# Designing a minibinder for a RelE/ParE family toxin

The target is a type II toxin-antitoxin system RelE/ParE family toxin from Frigoriflavimonas asaccharolytica.

Target sequence: MVGKITFTSRFIQQLDYLQQALYQEKYFSSIENVDVYIDKIYDYIEENIEKPTVRKNNQAKFKKHGKKYLKYKANQRTTWYIFFDDKDGKFLVNYIINNHSHTFSELL

Starting binder sequence: DEEILKKVGLTLEEVEKALKKPNKKAISKIKSYFRMNRKAVHNPYLTSIWKQLAEKTDSERVKRFYRILQARANQ

A model of the two together, with the target as the first chain:
Amino acid sequence: MVGKITFTSRFIQQLDYLQQALYQEKYFSSIENVDVYIDKIYDYIEENIEKPTVRKNNQAKFKKHGKKYLKYKANQRTTWYIFFDDKDGKFLVNYIINNHSHTFSELL
Amino acid sequence: DEEILKKVGLTLEEVEKALKKPNKKAISKIKSYFRMNRKAVHNPYLTSIWKQLAEKTDSERVKRFYRILQARANQ
């Protein structure tokens, strides 16, 4: 159920910063295409967070962001890792980073 | 009210048209303004526009963003 997923303030801010970075650096031809890119990340989370393919987070440096994660391959070069916790059938989505980790920090 | 629309990049006419029949361009401009201007969630004119869009559309993306705005306003 969609109402079972909460996005933390930090997660929302990270995606807002990503939108700013993608638009400012002109990765897309229009603001509409940047908007769709961000919405696809939210869509992926809602479509996949209840699936058995979610992964356990075994990496110590990221475990403060959640015990589980989703892996979203946005394109051939970019994979997003989306960290969350679940409890009593509810999900708390806390953090997002891509496979270029330092680059994501710099984009914000 | 018209001053904030200039910052969003829309005319009053464009907003009124989008409220009758929502369109992707107007929706994206308003949504992007909210994402790029965190304090905009406290502007009652803009939030009322989004609420009306969410009431008129079956778009999960629009309804989801309304929930995000409500969560942000309560912080």

Every structure here, and every gain, loss or tie, is a computational estimate rather than a measurement.

## Lys31Ile

What follows when the binder's Lys31, in helix 3, becomes isoleucine?

The candidate is predicted to bind far worse than the starting design, which remains the incumbent, or best design so far. Lys31 rests against the target's Asp35 and forms salt bridges with Asp35 and Asp39. Isoleucine has no charge to offer these carboxylates, which probably matters, although the candidate yields no reliable complex to inspect.

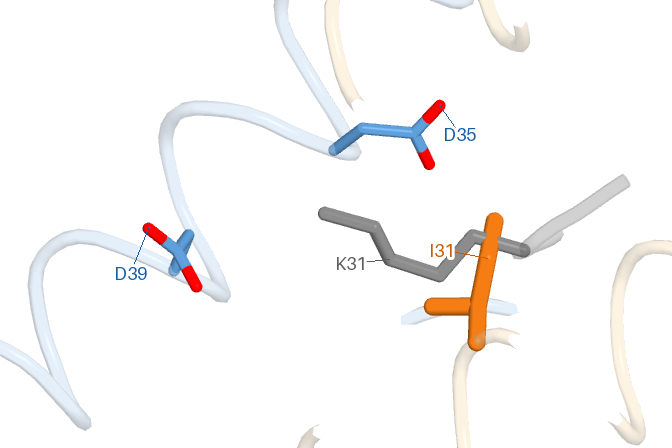
Lys31Ile beside the target's Asp35 and Asp39, with the old side chain gray, the new one orange and target residues blue. Dashes in these pictures mark polar contacts in a single prediction; some don't hold up in repeat predictions, and the text doesn't count them.

## Arg64Leu + Arg72Lys

How does the binder fare with leucine and lysine replacing these arginines in helix 6?

It underperforms badly in silico, and the incumbent stays. Arg64 bridges to the target's Asp39, Asp43 and Glu46, hydrogen-bonds to the Asp39 backbone and lies against Tyr42. Arg72 contacts the target's Ile12 and pairs with Asp16. Lysine keeps a charge while leucine cannot, making position 64 the likelier culprit, but the mutations are not separated and the candidate's placement is too uncertain to read.

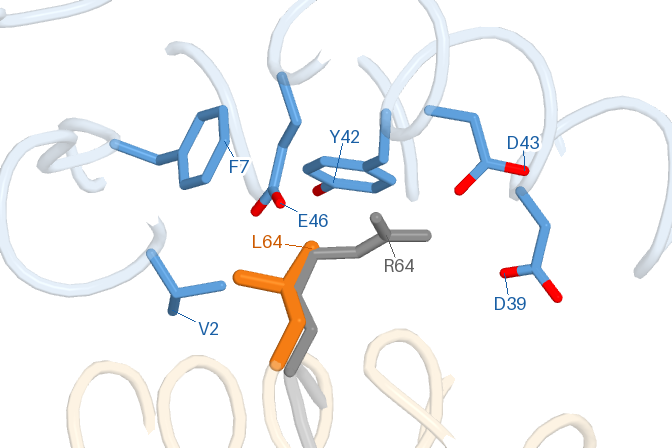
Arg64Leu with target residues including Asp39, Tyr42, Asp43 and Glu46.

## Met36Thr + Arg38Asn + Glu60Arg

What comes of combining mutations in helices 3, 4 and 6?

The set is predicted to be tolerated, with no real gain, so the incumbent stands. Thr36 meets the target's Gln20 as methionine does, while Asn38 gives up a faint contact with Gln13. Glu60 sits near the target's like-charged Glu46, whereas Arg60 forms salt bridges with Asp43, Glu46 and Glu47. That looks favorable, but any benefit is either small or offset by the other mutations.

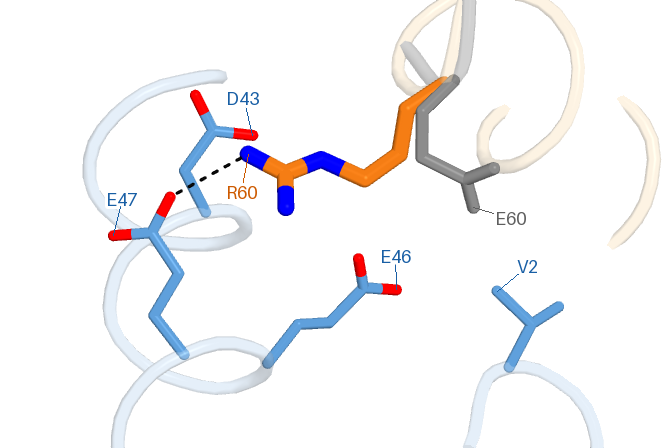
Glu60Arg with the target's Val2, Asp43, Glu46 and Glu47.

## Thr47Ser

What is the effect of removing a methyl group from the binder's Thr47, in helix 5?

The mutation is predicted to be severely damaging and is dropped. Thr47 has no lasting contact with the target, and the serine candidate has no dependable bound arrangement, so contacts do not explain the result. Threonine might support the binder's own fold, but that is conjecture.

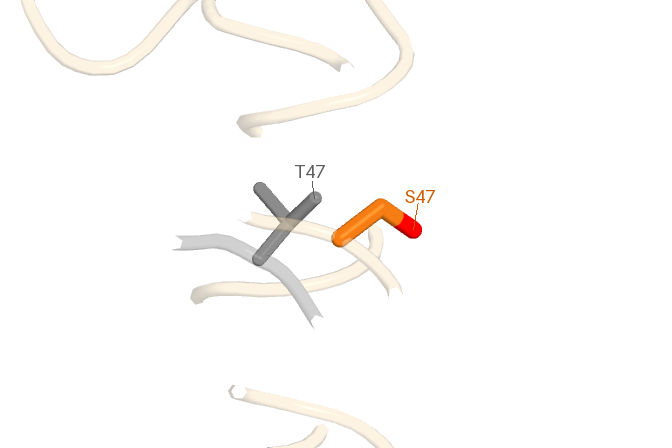
Thr47Ser, with the variant laid onto the earlier design's pose and no target residue close enough to draw.

## Arg38Val

How does valine compare with arginine at position 38, in the binder's helix 4?

Valine is predicted to diminish binding, and the incumbent is kept. Arg38 only grazes the target's Gln13, and Val38 makes no persistent contact. That loss is a poor explanation, since asparagine also loses the contact in a candidate that holds level. Valine's beta-branched shape, often awkward in helices, may contribute.

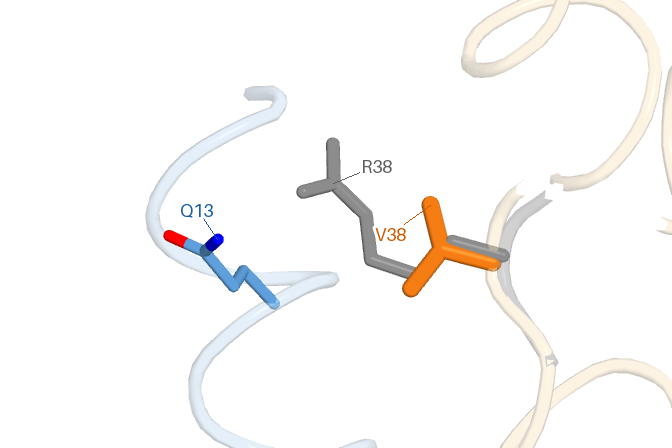
Arg38Val near the target's Gln13.

## Met36Gly

What happens when position 36, in the binder's helix 3, has no side chain?

The candidate outperforms the incumbent in silico and replaces it. Met36 leans on the target's Gln20, while glycine just brushes Gln19 and Gln20. Meanwhile, the backbone of the binder's Ser32 gains a hydrogen bond to the target's Gln19. Removing bulk may let the helix settle more favorably, something the earlier threonine would do less fully.

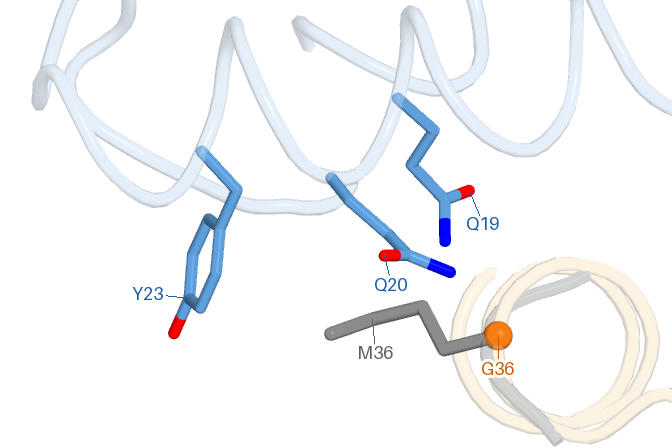
Met36Gly with the target's Gln19, Gln20 and Tyr23.

## Arg38Met + Arg72Tyr + Gln75Tyr

What results from methionine in helix 4 together with tyrosines in helix 6 and at the binder's tail?

The combination is predicted to be very harmful, so the Gly36 incumbent remains. Position 38 moves from the target's Gln13 to Asp16. Both tyrosines lie against the target's Ser9, replacing Arg72's salt bridge to Asp16 and Gln75's hydrogen bond to Ser9.

Elsewhere, the binder's Ser28 loses its hold on the target's Asp35 and the new Ser32 backbone bond disappears, though Arg35 gains a bond to the Asp35 backbone. The added packing apparently cannot repay the lost polar contacts, but no single mutation can be blamed.

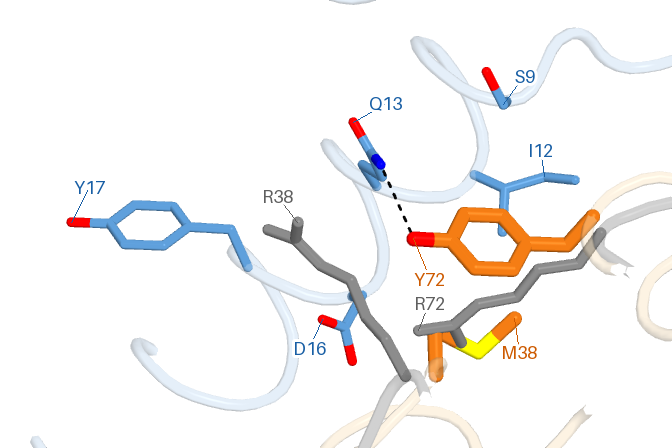
Arg72Tyr and Arg38Met with target residues including Ser9, Ile12, Gln13 and Asp16.

## Ser32Phe + Glu60Arg

How does an aromatic ring in helix 3 work alongside a charge reversal in helix 6?

The pair is predicted to boost binding and becomes the incumbent. Phe32 gives up serine's side-chain hydrogen bond to the target's Gln19 but keeps the backbone one, and spreads across Gln19, Tyr23 and Ile31. The binder's Arg35 gains a hydrogen bond to Gln19, and Arg60 turns a repulsion with the target's Glu46 into a salt bridge.

Covering the tyrosine and isoleucine with a nonpolar ring is a plausible source of the gain, especially as Glu60Arg appeared earlier without a net benefit. Neither mutation is tested alone, however.

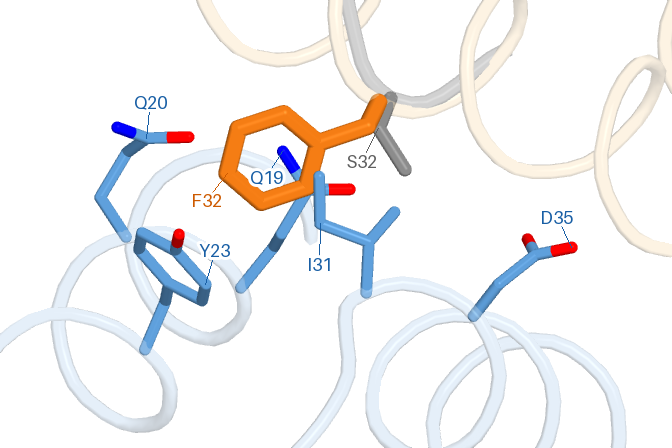
Ser32Phe with target residues including Gln19, Tyr23 and Ile31.

## Lys25Gln + Gln75Glu

What does making the binder less positive, in helix 3 and at its tail, do?

These mutations are predicted to be harmless but bring no advantage, and are not carried forward. Gln25 skims the target's Glu32 just as lysine does. Glu75 keeps the hydrogen bond to the target's Ser9 while losing some packing there. Both positions seem peripheral enough to accept another polar side chain.

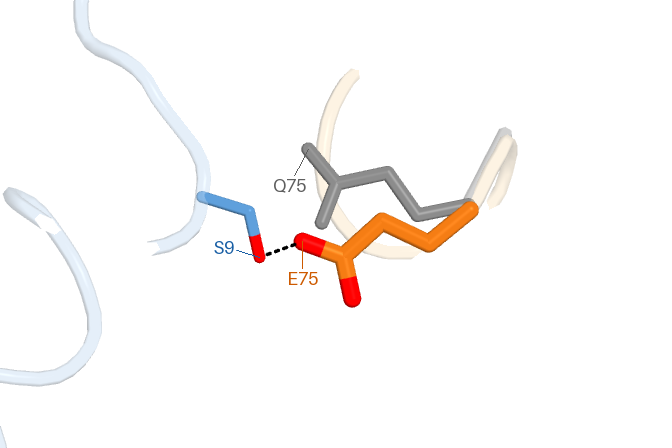
Gln75Glu beside the target's Ser9.

## Ser28Ile + Arg60His

Where does the design stand with isoleucine in helix 3 and histidine in helix 6?

It is predicted to bind about as well as the incumbent, which stays. Ile28 loses serine's hydrogen bond to the target's Asp35 but extends its packing to Ile31. His60 hydrogen-bonds to the target's Glu46 in place of a salt bridge. The binder's Arg38 picks up contact with Gln13, while Arg35 loses its bond to Gln19. These exchanges may roughly cancel.

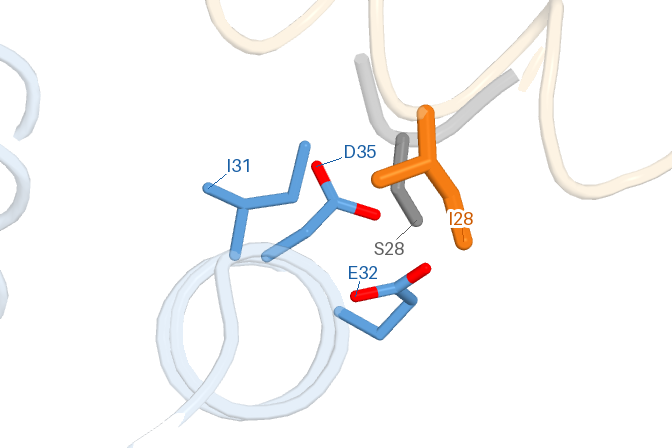
Ser28Ile with the target's Ile31, Glu32 and Asp35.

## Ala18Leu + Lys25Glu + Ala71Ile

What is the result of enlarging alanines in helices 2 and 6 while reversing a charge in helix 3?

The trio is predicted to be advantageous and is carried forward in a new incumbent. Ala71 makes no consistent target contact, but Ile71 reaches the target's Ile12, against which the binder's Arg72 now packs too. Position 18 stays off the interface, and Glu25 loses lysine's marginal contact with the target's Glu32. Hydrophobic packing around Ile12 is the most visible explanation, though the other mutations could help through the binder's own structure.

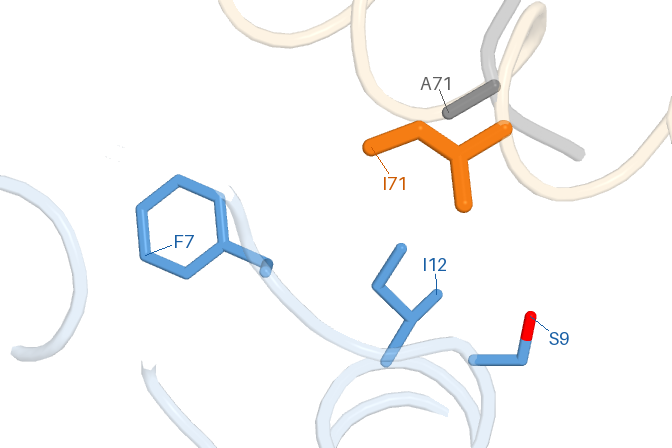
Ala71Ile with the target's Phe7, Ser9 and Ile12.

## Phe32Ser + Gly36Met + Ile71Ala

What if these positions in helices 3 and 6 return to their starting residues?

The candidate is predicted to bind much worse, and the incumbent holds. Ser32 still touches the target's Ile31 and hydrogen-bonds to Gln19, but loses the backbone bond and the ring's coverage of Gln19 and Tyr23. Met36 now reaches Tyr23, while Ala71 scarcely meets the target's Ile12. The retained Leu18, Glu25 and Arg60 do not sustain the gains, suggesting that the reverted positions matter as a group.

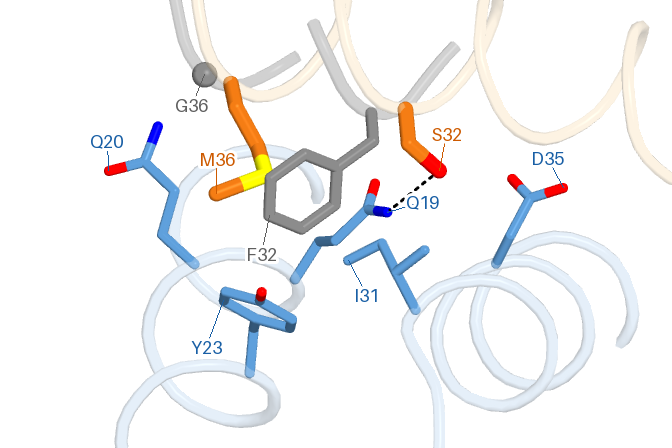
Phe32Ser and Gly36Met with target residues including Gln19, Gln20, Tyr23 and Ile31.

## Lys31Pro + Arg35His + Gly36Leu

How does the binder respond to proline, histidine and leucine together in helix 3?

It underperforms by a wide margin in silico, leaving the incumbent in place. Pro31 touches the target's Ile31 and Asp35 but lacks lysine's salt bridges. Arg35 pairs with the target's Asp35 and Asp39, bonds to Gln19 and packs against Asp16 and Ile38, whereas His35 holds no stable contact. Leu36 only grazes Asp16.

The binder shifts, pulling Ser28 off the target's Glu32 and Asp35 and making new contacts through Lys7 and the backbones of Phe32 and Tyr33. Lost charges, a helix-disrupting proline and renewed bulk at 36 could all contribute.

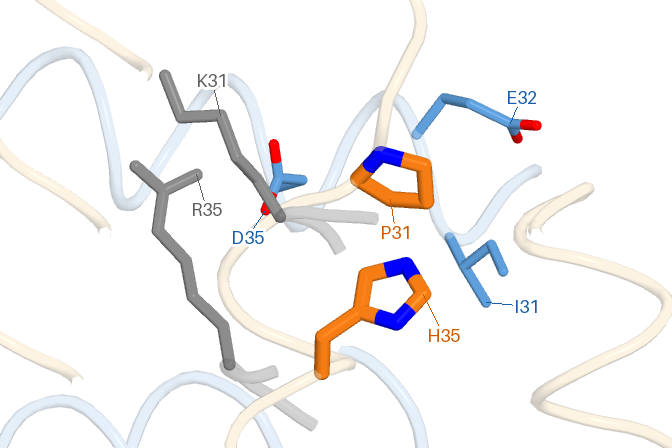
Arg35His and Lys31Pro with the target's Ile31, Glu32 and Asp35, the old binder laid onto the new pose.

## Arg64Asn + Arg67Leu

What do asparagine and leucine do in place of neighboring arginines on helix 6?

They are predicted to be harmful and are not kept. Asn64 offers a hydrogen bond to the target's Glu46 instead of arginine's network across Asp39, Tyr42, Asp43 and Glu46. Leu67 still meets the target's Val2 but cannot form a salt bridge with Glu46. The binder's Arg60 gains packing on Glu46, and Arg35 loses its bond to Gln19. As with Arg64Leu, neutral side chains seem a poor match for this acidic surface.

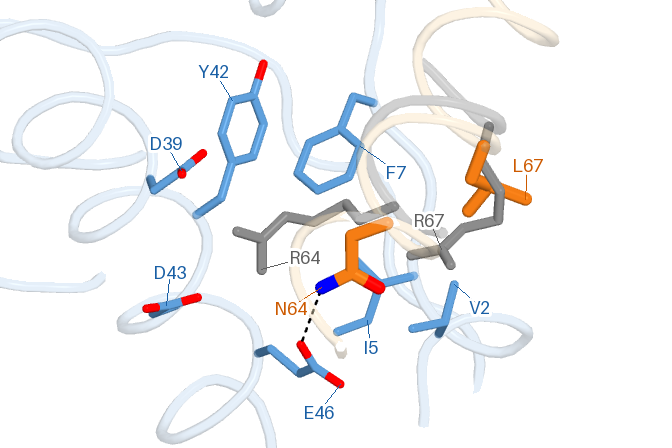
Arg64Asn and Arg67Leu with target residues including Val2, Asp39, Tyr42, Asp43 and Glu46.

## Lys31Arg + Ile71Lys

How does the design do with arginine at 31 in helix 3 and lysine at 71 in helix 6?

The pair is predicted to diminish binding sharply, and the incumbent stays. Arg31 preserves the salt bridges to the target's Asp35 and Asp39. Lys71 leaves the target's Ile12 for Thr8, and the binder's Gln75 loses its packing on Ser9. A charged residue replacing a hydrophobic contact is the more evident problem, although a cost from the bulkier Arg31 cannot be excluded.

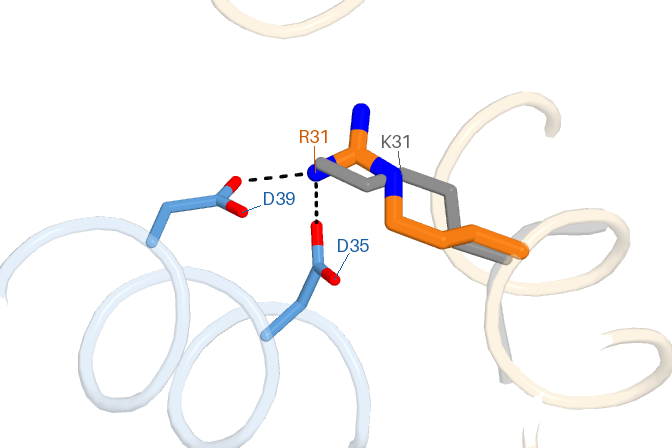
Lys31Arg beside the target's Asp35 and Asp39.

## Lys24Arg + Arg61Phe

What comes of adding an arginine to helix 3 while exchanging one in helix 6 for phenylalanine?

The candidate is predicted to bind worse and is set aside. Lys24 hardly reaches the target's Glu32, whereas Arg24 packs there and bridges to Asp35 and Asp39. Phe61 keeps contact with Asp39 but forfeits the salt bridge to Asp43, and packing on Asp43 passes from the binder's Arg64 to Arg60. Extra charge near aspartates already paired by Lys31 and Arg35 may not offset putting a nonpolar ring on an acidic patch.

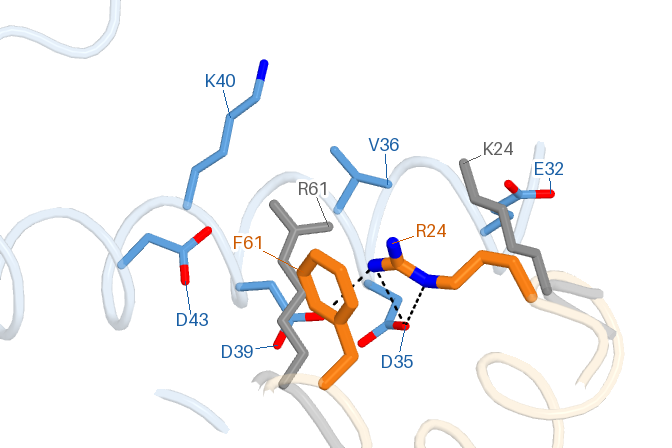
Arg61Phe and Lys24Arg with target residues including Glu32, Asp35, Asp39 and Asp43.

## The best design

The last incumbent carries Ala18Leu + Lys25Glu + Ser32Phe + Met36Gly + Glu60Arg + Ala71Ile. It is predicted to bind far better than the starting design, with a confidently modelled interface.

Final binder sequence: DEEILKKVGLTLEEVEKLLKKPNKEAISKIKFYFRGNRKAVHNPYLTSIWKQLAEKTDSRRVKRFYRILQIRANQ

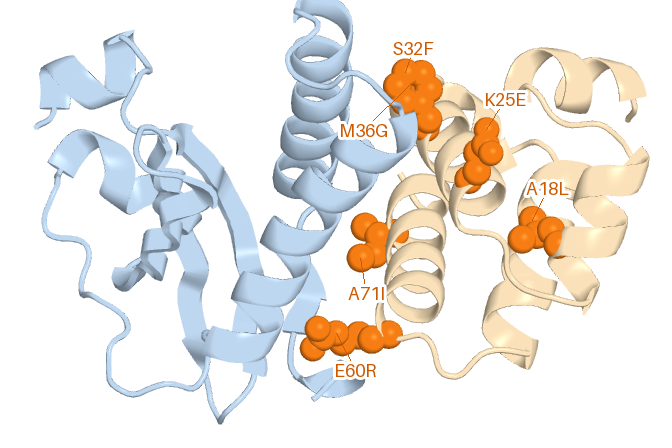
The whole final complex, with the target pale blue, the binder pale orange and side chains that differ from the start as orange spheres.

## What this target wants

The predictions favor positive side chains on binder helices 3 and 6, facing the target's acidic surface. Lys31 and Arg35 pair with the target's Asp35 and Asp39, while Arg60, Arg61, Arg64 and Arg67 cover Asp39, Asp43, Glu46 and Glu47 between them. Arg72 pairs with Asp16.

They also favor hydrophobic contacts beside those charges: Phe32 over the target's Tyr23 and Ile31, Ile68 against Ile12 and Tyr42, and Ile71 against Ile12. Glycine is preferred at binder position 36, while 25, 28, 60 and 75 allow some variation.

The predictions argue against removing positive charge at binder positions 31, 35, 61, 64, 67 and 72, placing lysine at 71, or restoring bulk at 36, though much of that evidence comes from combined mutations. They also disfavor valine at 38 and serine at 47, even though those positions have little or no contact with the target.